Student: The target is a glyoxalase/bleomycin resistance/dioxygenase family protein from Actinomycetes, and this sequence may be one domain of it: MSGLSGVHMVVYPARDLAAGIAVWTAALGRGPVYQNDDYATFSDGGVEIGLSRLPWVDHPLVFFKVEDVENAHRALIADGATALAQDAAGVLHPSDGGATGIVDVPGRRLAVLKAADGNLIGIAQDVPTSW
The starting binder is an antibody, given as its heavy-chain and light-chain variable domains: VH: DVQLQESGPSLVKPSQTLSLTCSVTGDSISFGIWSWIRKFPGNRLEYMGYVFLSGITNYNPSLKSRISITRDTSKNQYYLDLNSVTTEDTATYYCANRSRGYWGQGTLVTVSA VL: DIVLTQSPATLSVTPGNSVSLSCRASQSVKKYLHWYQQKSHESPRLLIKFAKTLVSGIPSRFSGSGSGTDFTLSINSVETEDFGMYFCQQINDWPSTFGGGTKLEIK

Structure prediction before any mutation:
Amino acid sequence: MSGLSGVHMVVYPARDLAAGIAVWTAALGRGPVYQNDDYATFSDGGVEIGLSRLPWVDHPLVFFKVEDVENAHRALIADGATALAQDAAGVLHPSDGGATGIVDVPGRRLAVLKAADGNLIGIAQDVPTSW
Amino acid sequence: DVQLQESGPSLVKPSQTLSLTCSVTGDSISFGIWSWIRKFPGNRLEYMGYVFLSGITNYNPSLKSRISITRDTSKNQYYLDLNSVTTEDTATYYCANRSRGYWGQGTLVTVSA
Amino acid sequence: DIVLTQSPATLSVTPGNSVSLSCRASQSVKKYLHWYQQKSHESPRLLIKFAKTLVSGIPSRFSGSGSGTDFTLSINSVETEDFGMYFCQQINDWPSTFGGGTKLEIK
């Protein structure tokens, strides 16, 4: 089994991040718990709602919590998923096995794969922000 | 294949600004965390700081107001500026990609009058 | 800052024998410790991440163990290409810090 533990966060595309923050602040009744120029997060009962202006987020992405993103990535590939990696423009494309597409951000390691049914699966590992 | 290459002066005078460039091929610096690390004589390593996403930075407090890390995504390069150097800043400077654990070959910078 | 103390400073070994390198943290870093190898005139190479996870492409004779404050890098049946410097790095607390290194040399 791939070791998916539960839904950790859902990230929505937000081409106009400020407008997206305003919409979700009104909808949730509270502002983001974190934001920068490219990304914002809201806390909603143990699940994060993320907004991203980055190109690789072009539809809602569901990220599952994993203990180790590289182990989970290998397990999902063994189960028939396709690794996705960012190109120079920041758009996700199938990788031919050389690039895992794992992206490190402060506090997290993330990857996106395409399952055999064509749906996108996000995986996220919590790490210290110092990493 | 991802490659990182440091470039800049090998000799800098005290009180000047040390400026280095990291040129990256095989990956985009717009994504991931791109770091500067230095190794002093005697093999002590120091994590200096990083740049990430649209230019978000985090710096070692020991370097505070002396350090600046910037980038130019059109050139796929990122930069280190270290102000007001002293002979204690003599070190080999590495650029590194945190996600993949790749380091450049390093460039020795000597701070000497 | 978290201080990492590596011991011994130098370890002499005959190829074919096994060795263990120690890294001790001044306070708990949980599992958030990496091991690097640096050979002469080369850049550092990541061997082990998160205390125990072997990096893809690294020979299986390398392994990591420990958590909290006490960590060990083990090399089973040392080969001639393994000689060089080994550093631990903690990534639990900012700023990230490194140990002083262990030099692995031929006996």
Where does the antibody sit on the target?

Tutor: Residues are numbered sequentially along each chain. The heavy-chain covers target residues N36 and D38, the strand from V103 to V105, and P106. Its CDR-H3 also reaches target W131, near the C-terminus. The light-chain sits mostly over target P128, S130 and W131. So the site mixes greasy and aromatic surface with acidic spots at D38 and D104. Structures and binding effects here are all model predictions, and experiments might show something different.

Student: The first design joins heavy-chain S54R + light-chain D93E. S54, in CDR-H2, hydrogen-bonds target D38 through both its backbone and its side chain. D93, in CDR-L3, makes a backbone hydrogen bond to target S130. How does it fare?

Tutor: It scores below the starting design, which remains the running best. Neither new residue has a confidently placed set of contacts, so the model doesn't show what went wrong. Arginine is much larger than serine and may crowd the spot by D38, but that is an inference, and the two swaps can't be separated.

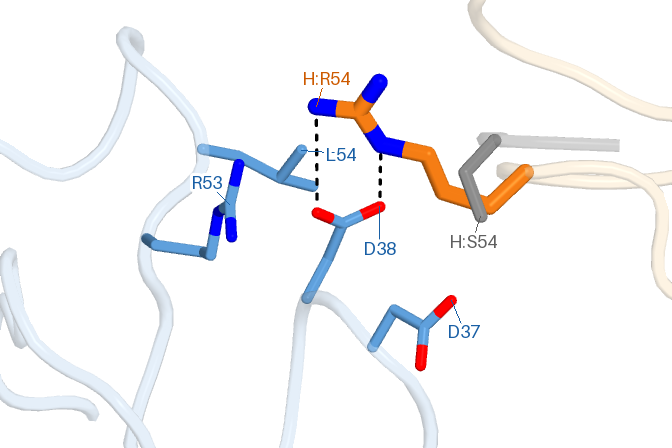
Close-up of heavy-chain S54R near target residues D37, D38, R53 and L54, with the old side chain gray, the new one orange and the target's residues blue. Throughout, dashed lines are the polar contacts of just the one model drawn; the description keeps to bonds found in a majority of the models.

Student: Now heavy-chain I33W alone. I33 is in CDR-H1 and rests against target D104 and V105. Does a bigger aromatic help there?

Tutor: Predicted binding is reduced, and the starting design stays in place. The model doesn't settle on a reliable position for W33, so there are no new contacts to compare. Tryptophan is far bulkier than isoleucine, and a likely reason is that this spot lacks room for it.

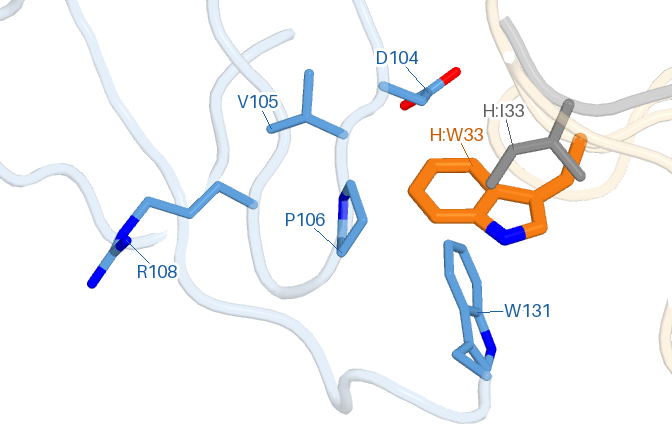
Close-up of heavy-chain I33W with target residues D104, V105, P106, R108 and W131.

Student: What about heavy-chain S99F? S99 is in CDR-H3 and hydrogen-bonds target D104 through both backbone and side chain.

Tutor: This design is less likely to bind, by the model, so the running best is still the start. F99 has no trustworthy placement either. Phenylalanine is much larger than serine, and its size may be the problem, though no contacts are available to confirm that.

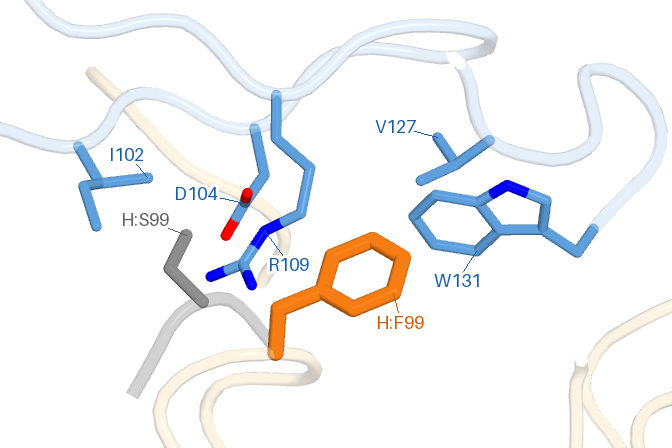
Close-up of heavy-chain S99F with target residues I102, D104, R109, V127 and W131.

Student: The next design pairs heavy-chain G32K + F52Y. G32, in CDR-H1, only grazes target V103 and D104. F52, in CDR-H2, lies against target V105 and P106.

Tutor: It scores above the start and becomes the new running best. Y52 keeps its predecessor's contacts with V105 and P106, while K32 still only grazes V103. Nearby, F31 picks up target P55 and A89 but gives up Q86, and two hydrogen bonds are lost: S54's backbone bond to D38 and S99's side-chain bond to D104. Tyrosine keeps the aromatic ring and adds a polar group, which may suit this mixed surface. The contacts don't clearly account for the gain, and it belongs to the pair.

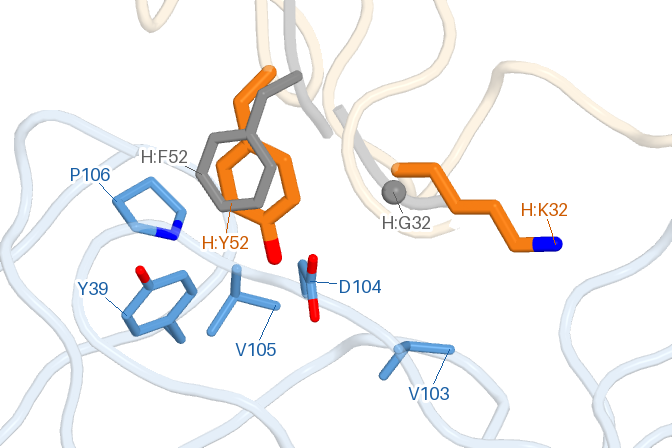
Close-up of heavy-chain F52Y and G32K with target residues Y39, V103, D104, V105 and P106.

Student: Building on that, heavy-chain F31Y + S99V. F31, in CDR-H1, touches target L54, P55, A89 and G90. S99, in CDR-H3, now just rests on target D104.

Tutor: Predicted binding is improved, so both swaps are carried forward. The antibody shifts on the target. Y31 now meets W56, Q86 and V103, and its backbone hydrogen-bonds the backbone of D104. V99 touches D104, R109 and W131, and K32 reaches D104 and the backbone of I102. The cost includes light-chain K49's salt bridge with target E70. Valine's modest, greasy side chain plausibly suits W131, but neither swap can claim the gain alone.

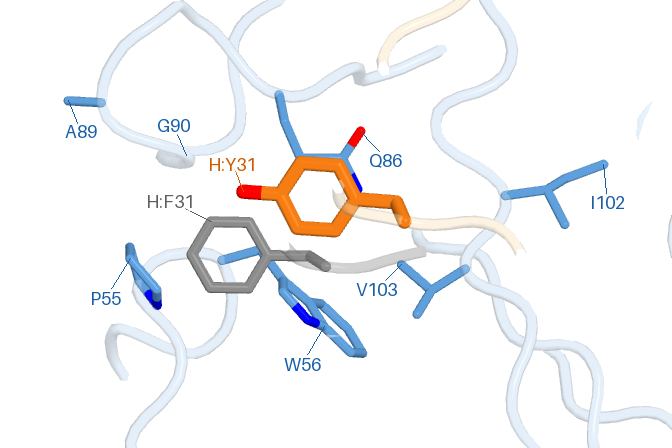
Close-up of heavy-chain F31Y with target residues P55, W56, Q86, A89, G90, I102 and V103.

Student: Then heavy-chain Y31K + Y52H. Y31 has the contacts you just described, and Y52 still sits on target V105 and P106.

Tutor: Predicted binding is much weaker, and the running best stands. Neither K31 nor H52 is placed with confidence. The design swaps a tyrosine for a charged, flexible chain beside greasy target residues, a likely handicap, but the pair doesn't show which swap matters more.

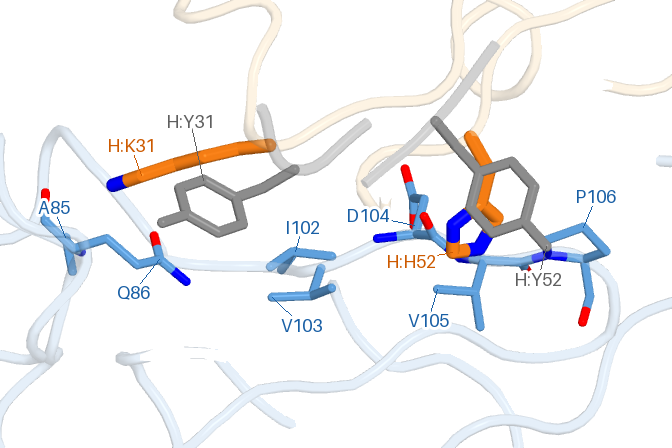
Close-up of heavy-chain Y31K and Y52H, laid onto the earlier design's pose, with target residues A85, Q86, I102, V103, D104, V105 and P106.

Student: Heavy-chain S54K + R100F comes next. S54 again hydrogen-bonds target D38 through both backbone and side chain, and R100, in CDR-H3, forms a salt bridge with target E70.

Tutor: This one scores far below the running best, which is kept. K54 holds no steady contact with the target. F100 gains W131 but, having no charge, can't pair with E70. The pose also moves, and Y31 loses W56, V103 and its bond to D104. Losing polar and charged partners at both positions is a reasonable explanation, with the blame undivided.

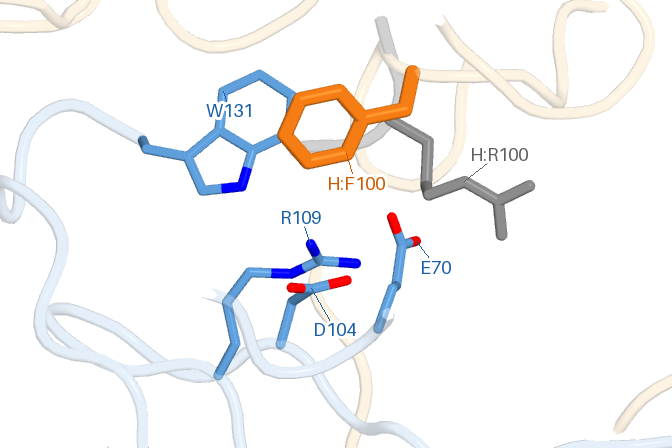
Close-up of heavy-chain R100F with target residues E70, D104, R109 and W131.

Student: On the light-chain, Y32F + D93I. Y32, in CDR-L1, lies against target P128, and D93, in CDR-L3, gives a backbone hydrogen bond to target S130.

Tutor: The model predicts that the pair strongly impairs binding, so it is dropped. F32 still covers P128. I93 has only a slight touch on S130 and loses the hydrogen bond, though N92's backbone makes one there instead. Across the interface, heavy-chain R98 loses its bond to the backbone of T129. These changes look too small to explain so large a drop.

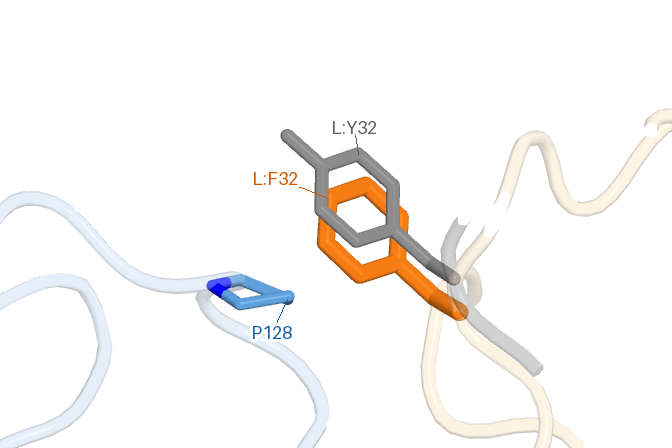
Close-up of light-chain Y32F with target residue P128.

Student: Back on the heavy-chain, L53I + R98W. L53, in CDR-H2, touches target D38, Y39, L54 and V105. R98, in CDR-H3, lies on S130 and W131, and its side chain hydrogen-bonds the backbones of T129, S130 and W131.

Tutor: By the model, it is far less likely to bind than the running best, which doesn't change. Both new residues lack a dependable position. Tryptophan's bulk may not fit beside the target's C-terminal loop, but L53I could also contribute.

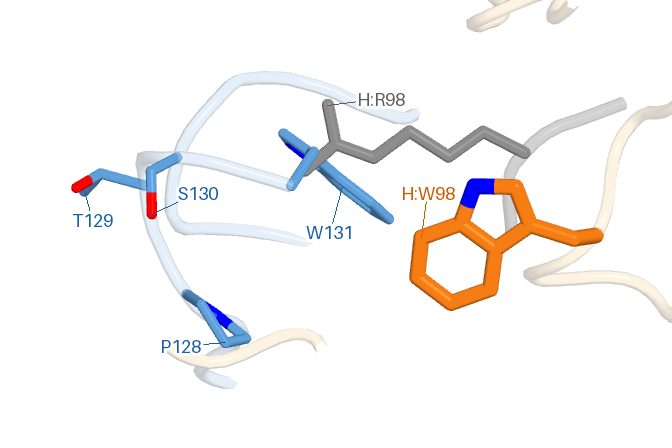
Close-up of heavy-chain R98W with target residues P128, T129, S130 and W131.

Student: Can we look at heavy-chain Y31K by itself? Y31 still touches target W56, Q86 and V103 and bonds D104 backbone to backbone.

Tutor: Predicted binding is again much weaker, and Y31 stays. K31 has no confident contacts. This isolates the swap: Y31K is enough to cause a large predicted loss without Y52H, whose own effect remains unknown. Lysine has no aromatic ring to set against W56, which is the likely reason.

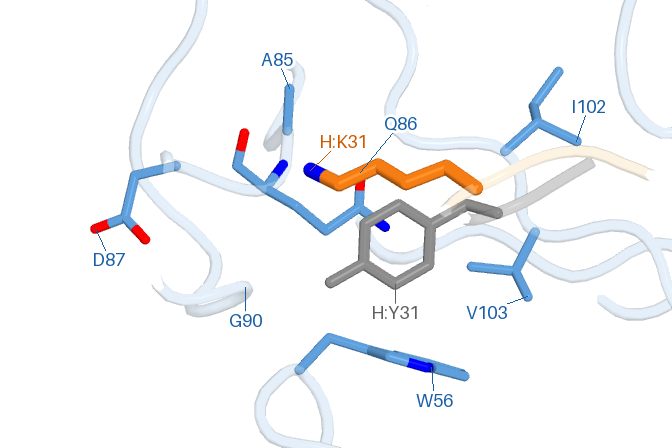
Close-up of heavy-chain Y31K, laid onto the earlier design's pose, with target residues W56, A85, Q86, D87, G90, I102 and V103.

Student: Heavy-chain V99F, then. V99 touches target D104, R109 and W131, so would a larger greasy residue cover more?

Tutor: It does cover more, yet the design scores far below the running best and isn't kept. F99 holds all three contacts and adds V127. Meanwhile I33 and Y50 both lose P106, and L53 loses L54. The larger ring probably pushes neighboring contacts out of place, an inference that also fits the earlier S99F result.

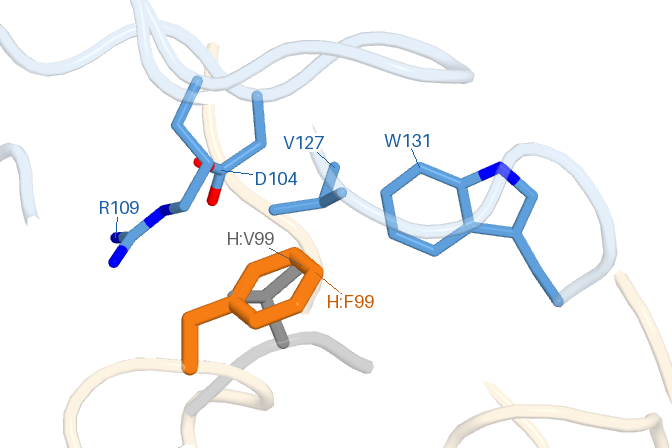
Close-up of heavy-chain V99F with target residues D104, R109, V127 and W131.

Student: What does heavy-chain S54G do? S54 still hydrogen-bonds target D38 through backbone and side chain.

Tutor: Binding is predicted to be strongly impaired, so serine remains. G54 has no confident placement. Glycine has no side chain to bond D38, which probably matters, and this time no other swap confuses the picture.

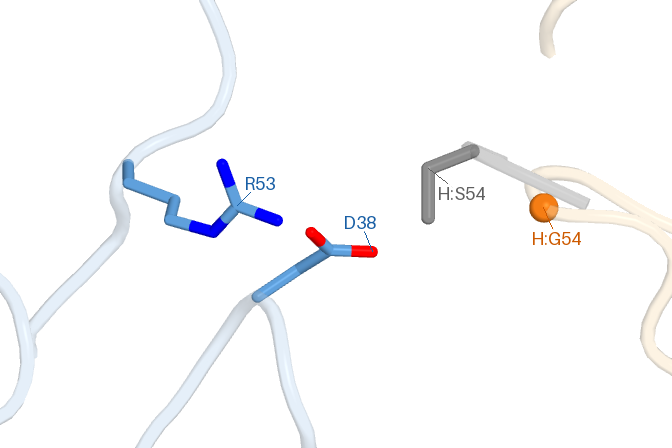
Close-up of heavy-chain S54G with target residues D38 and R53.

Student: Now heavy-chain R98L, alone. R98 has all those hydrogen bonds to the backbones of target T129, S130 and W131, and contacts with S130 and W131.

Tutor: Predicted binding is stronger, and L98 joins the running best. That is surprising from L98 itself, which only skims W131. The gains are elsewhere: R100 forms a salt bridge with D104 and a side-chain bond to the backbone of I102, and Y52 hydrogen-bonds N36. K32 loses its contacts with D104 and I102. R100's pairing of opposite charges may outweigh what R98 gave up.

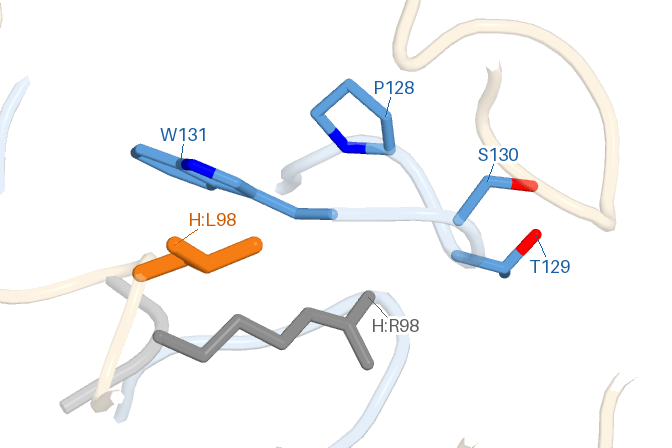
Close-up of heavy-chain R98L with target residues P128, T129, S130 and W131.

Student: Heavy-chain I33R + L53N follows. I33 touches target D104, V105 and P106, and L53 touches D38, L54 and V105.

Tutor: It scores far below the running best and is set aside. R33 finds new partners, lying on W131 and bonding the backbones of T129 and W131, but N53 has no steady contact. The pose shifts, Y50 loses P106 and Y52 loses N36. Replacing two greasy side chains with polar ones probably weakens the hold on V105 and P106, though the share of each is unknown.

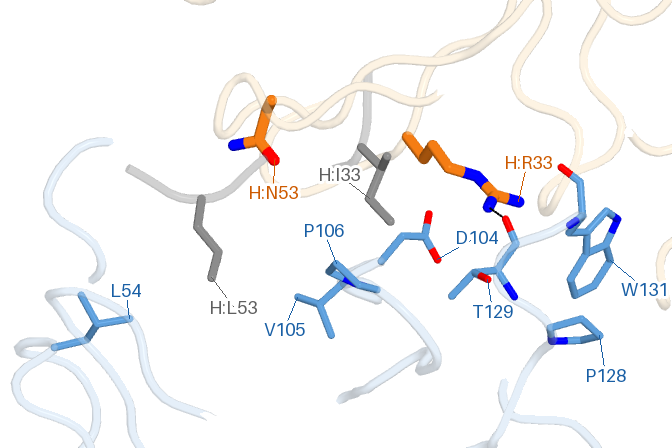
Close-up of heavy-chain I33R and L53N with target residues L54, D104, V105, P106, P128, T129 and W131.

Student: And heavy-chain Y31L + R100K? Y31 keeps its contacts with target W56, Q86, V103 and D104. R100 has its salt bridge with D104 and bond to I102, despite sitting near the like-charged R109.

Tutor: Predicted binding is sharply reduced, so the running best holds. Neither new residue is placed with confidence. Leucine is greasy but lacks tyrosine's aromatic ring, which may matter beside W56. Lysine keeps the positive charge, so charge alone doesn't seem to rescue the pair.

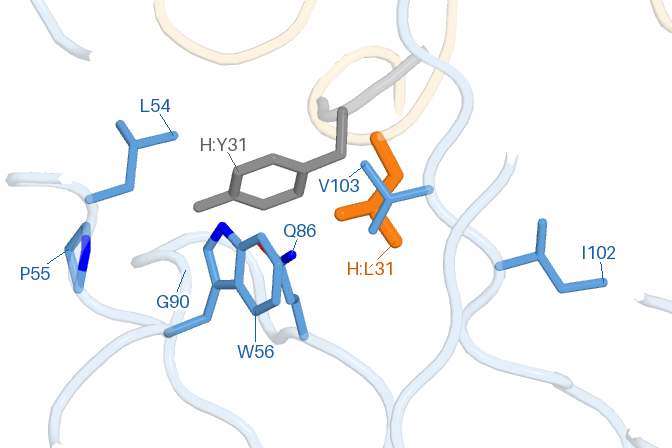
Close-up of heavy-chain Y31L with target residues L54, P55, W56, Q86, G90, I102 and V103.

Student: Which design comes out on top overall?

Tutor: The one completed by R98L, which scores far above the start. It carries five heavy-chain swaps, G32K + F52Y + F31Y + S99V + R98L, and an unchanged light-chain: VH: DVQLQESGPSLVKPSQTLSLTCSVTGDSISYKIWSWIRKFPGNRLEYMGYVYLSGITNYNPSLKSRISITRDTSKNQYYLDLNSVTTEDTATYYCANLVRGYWGQGTLVTVSA VL: DIVLTQSPATLSVTPGNSVSLSCRASQSVKKYLHWYQQKSHESPRLLIKFAKTLVSGIPSRFSGSGSGTDFTLSINSVETEDFGMYFCQQINDWPSTFGGGTKLEIK

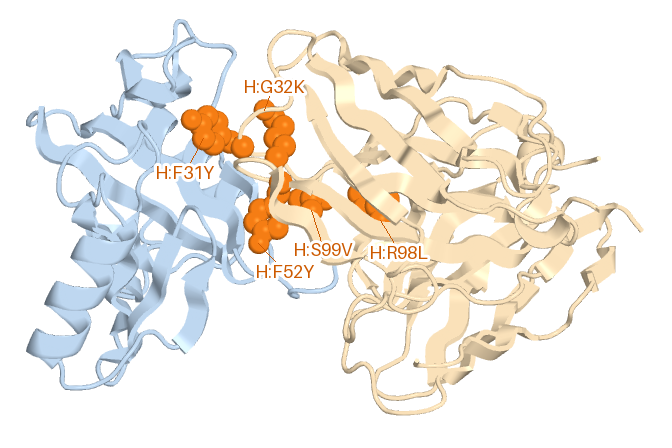
The whole final complex, with the target pale blue, the binder pale orange and the side chains that differ from the start shown as orange spheres.

Student: So what does this target want from a binder?

Tutor: The predictions favor a heavy-chain that fits closely around target V103 to P106. Position 31 wants an aromatic, ideally tyrosine, near W56 and V103; lysine fails even alone. Position 33 favors a medium greasy residue: tryptophan is too much, and arginine fares badly alongside L53N. Tyrosine at 52 suits V105 and P106 while bonding Y34 and N36. Leucine at 53 looks worth keeping, though its replacements were only tested in pairs.

At 54, keep serine for D38. Glycine fails alone, and arginine and lysine fail in pairs. At 99, valine suits R109 and W131, while phenylalanine is too large in both settings tried. At 98, leucine beats arginine, so more hydrogen bonds aren't always better. Arginine at 100 seems valuable for D104, but its replacements also came in pairs.

On the light-chain, Y32, F50, I91 and W94 cover P128, S130 and W131. Both pairs that changed D93 did worse, so caution is sensible there. Above all, avoid oversized side chains at 33 and 99, and a lysine at 31.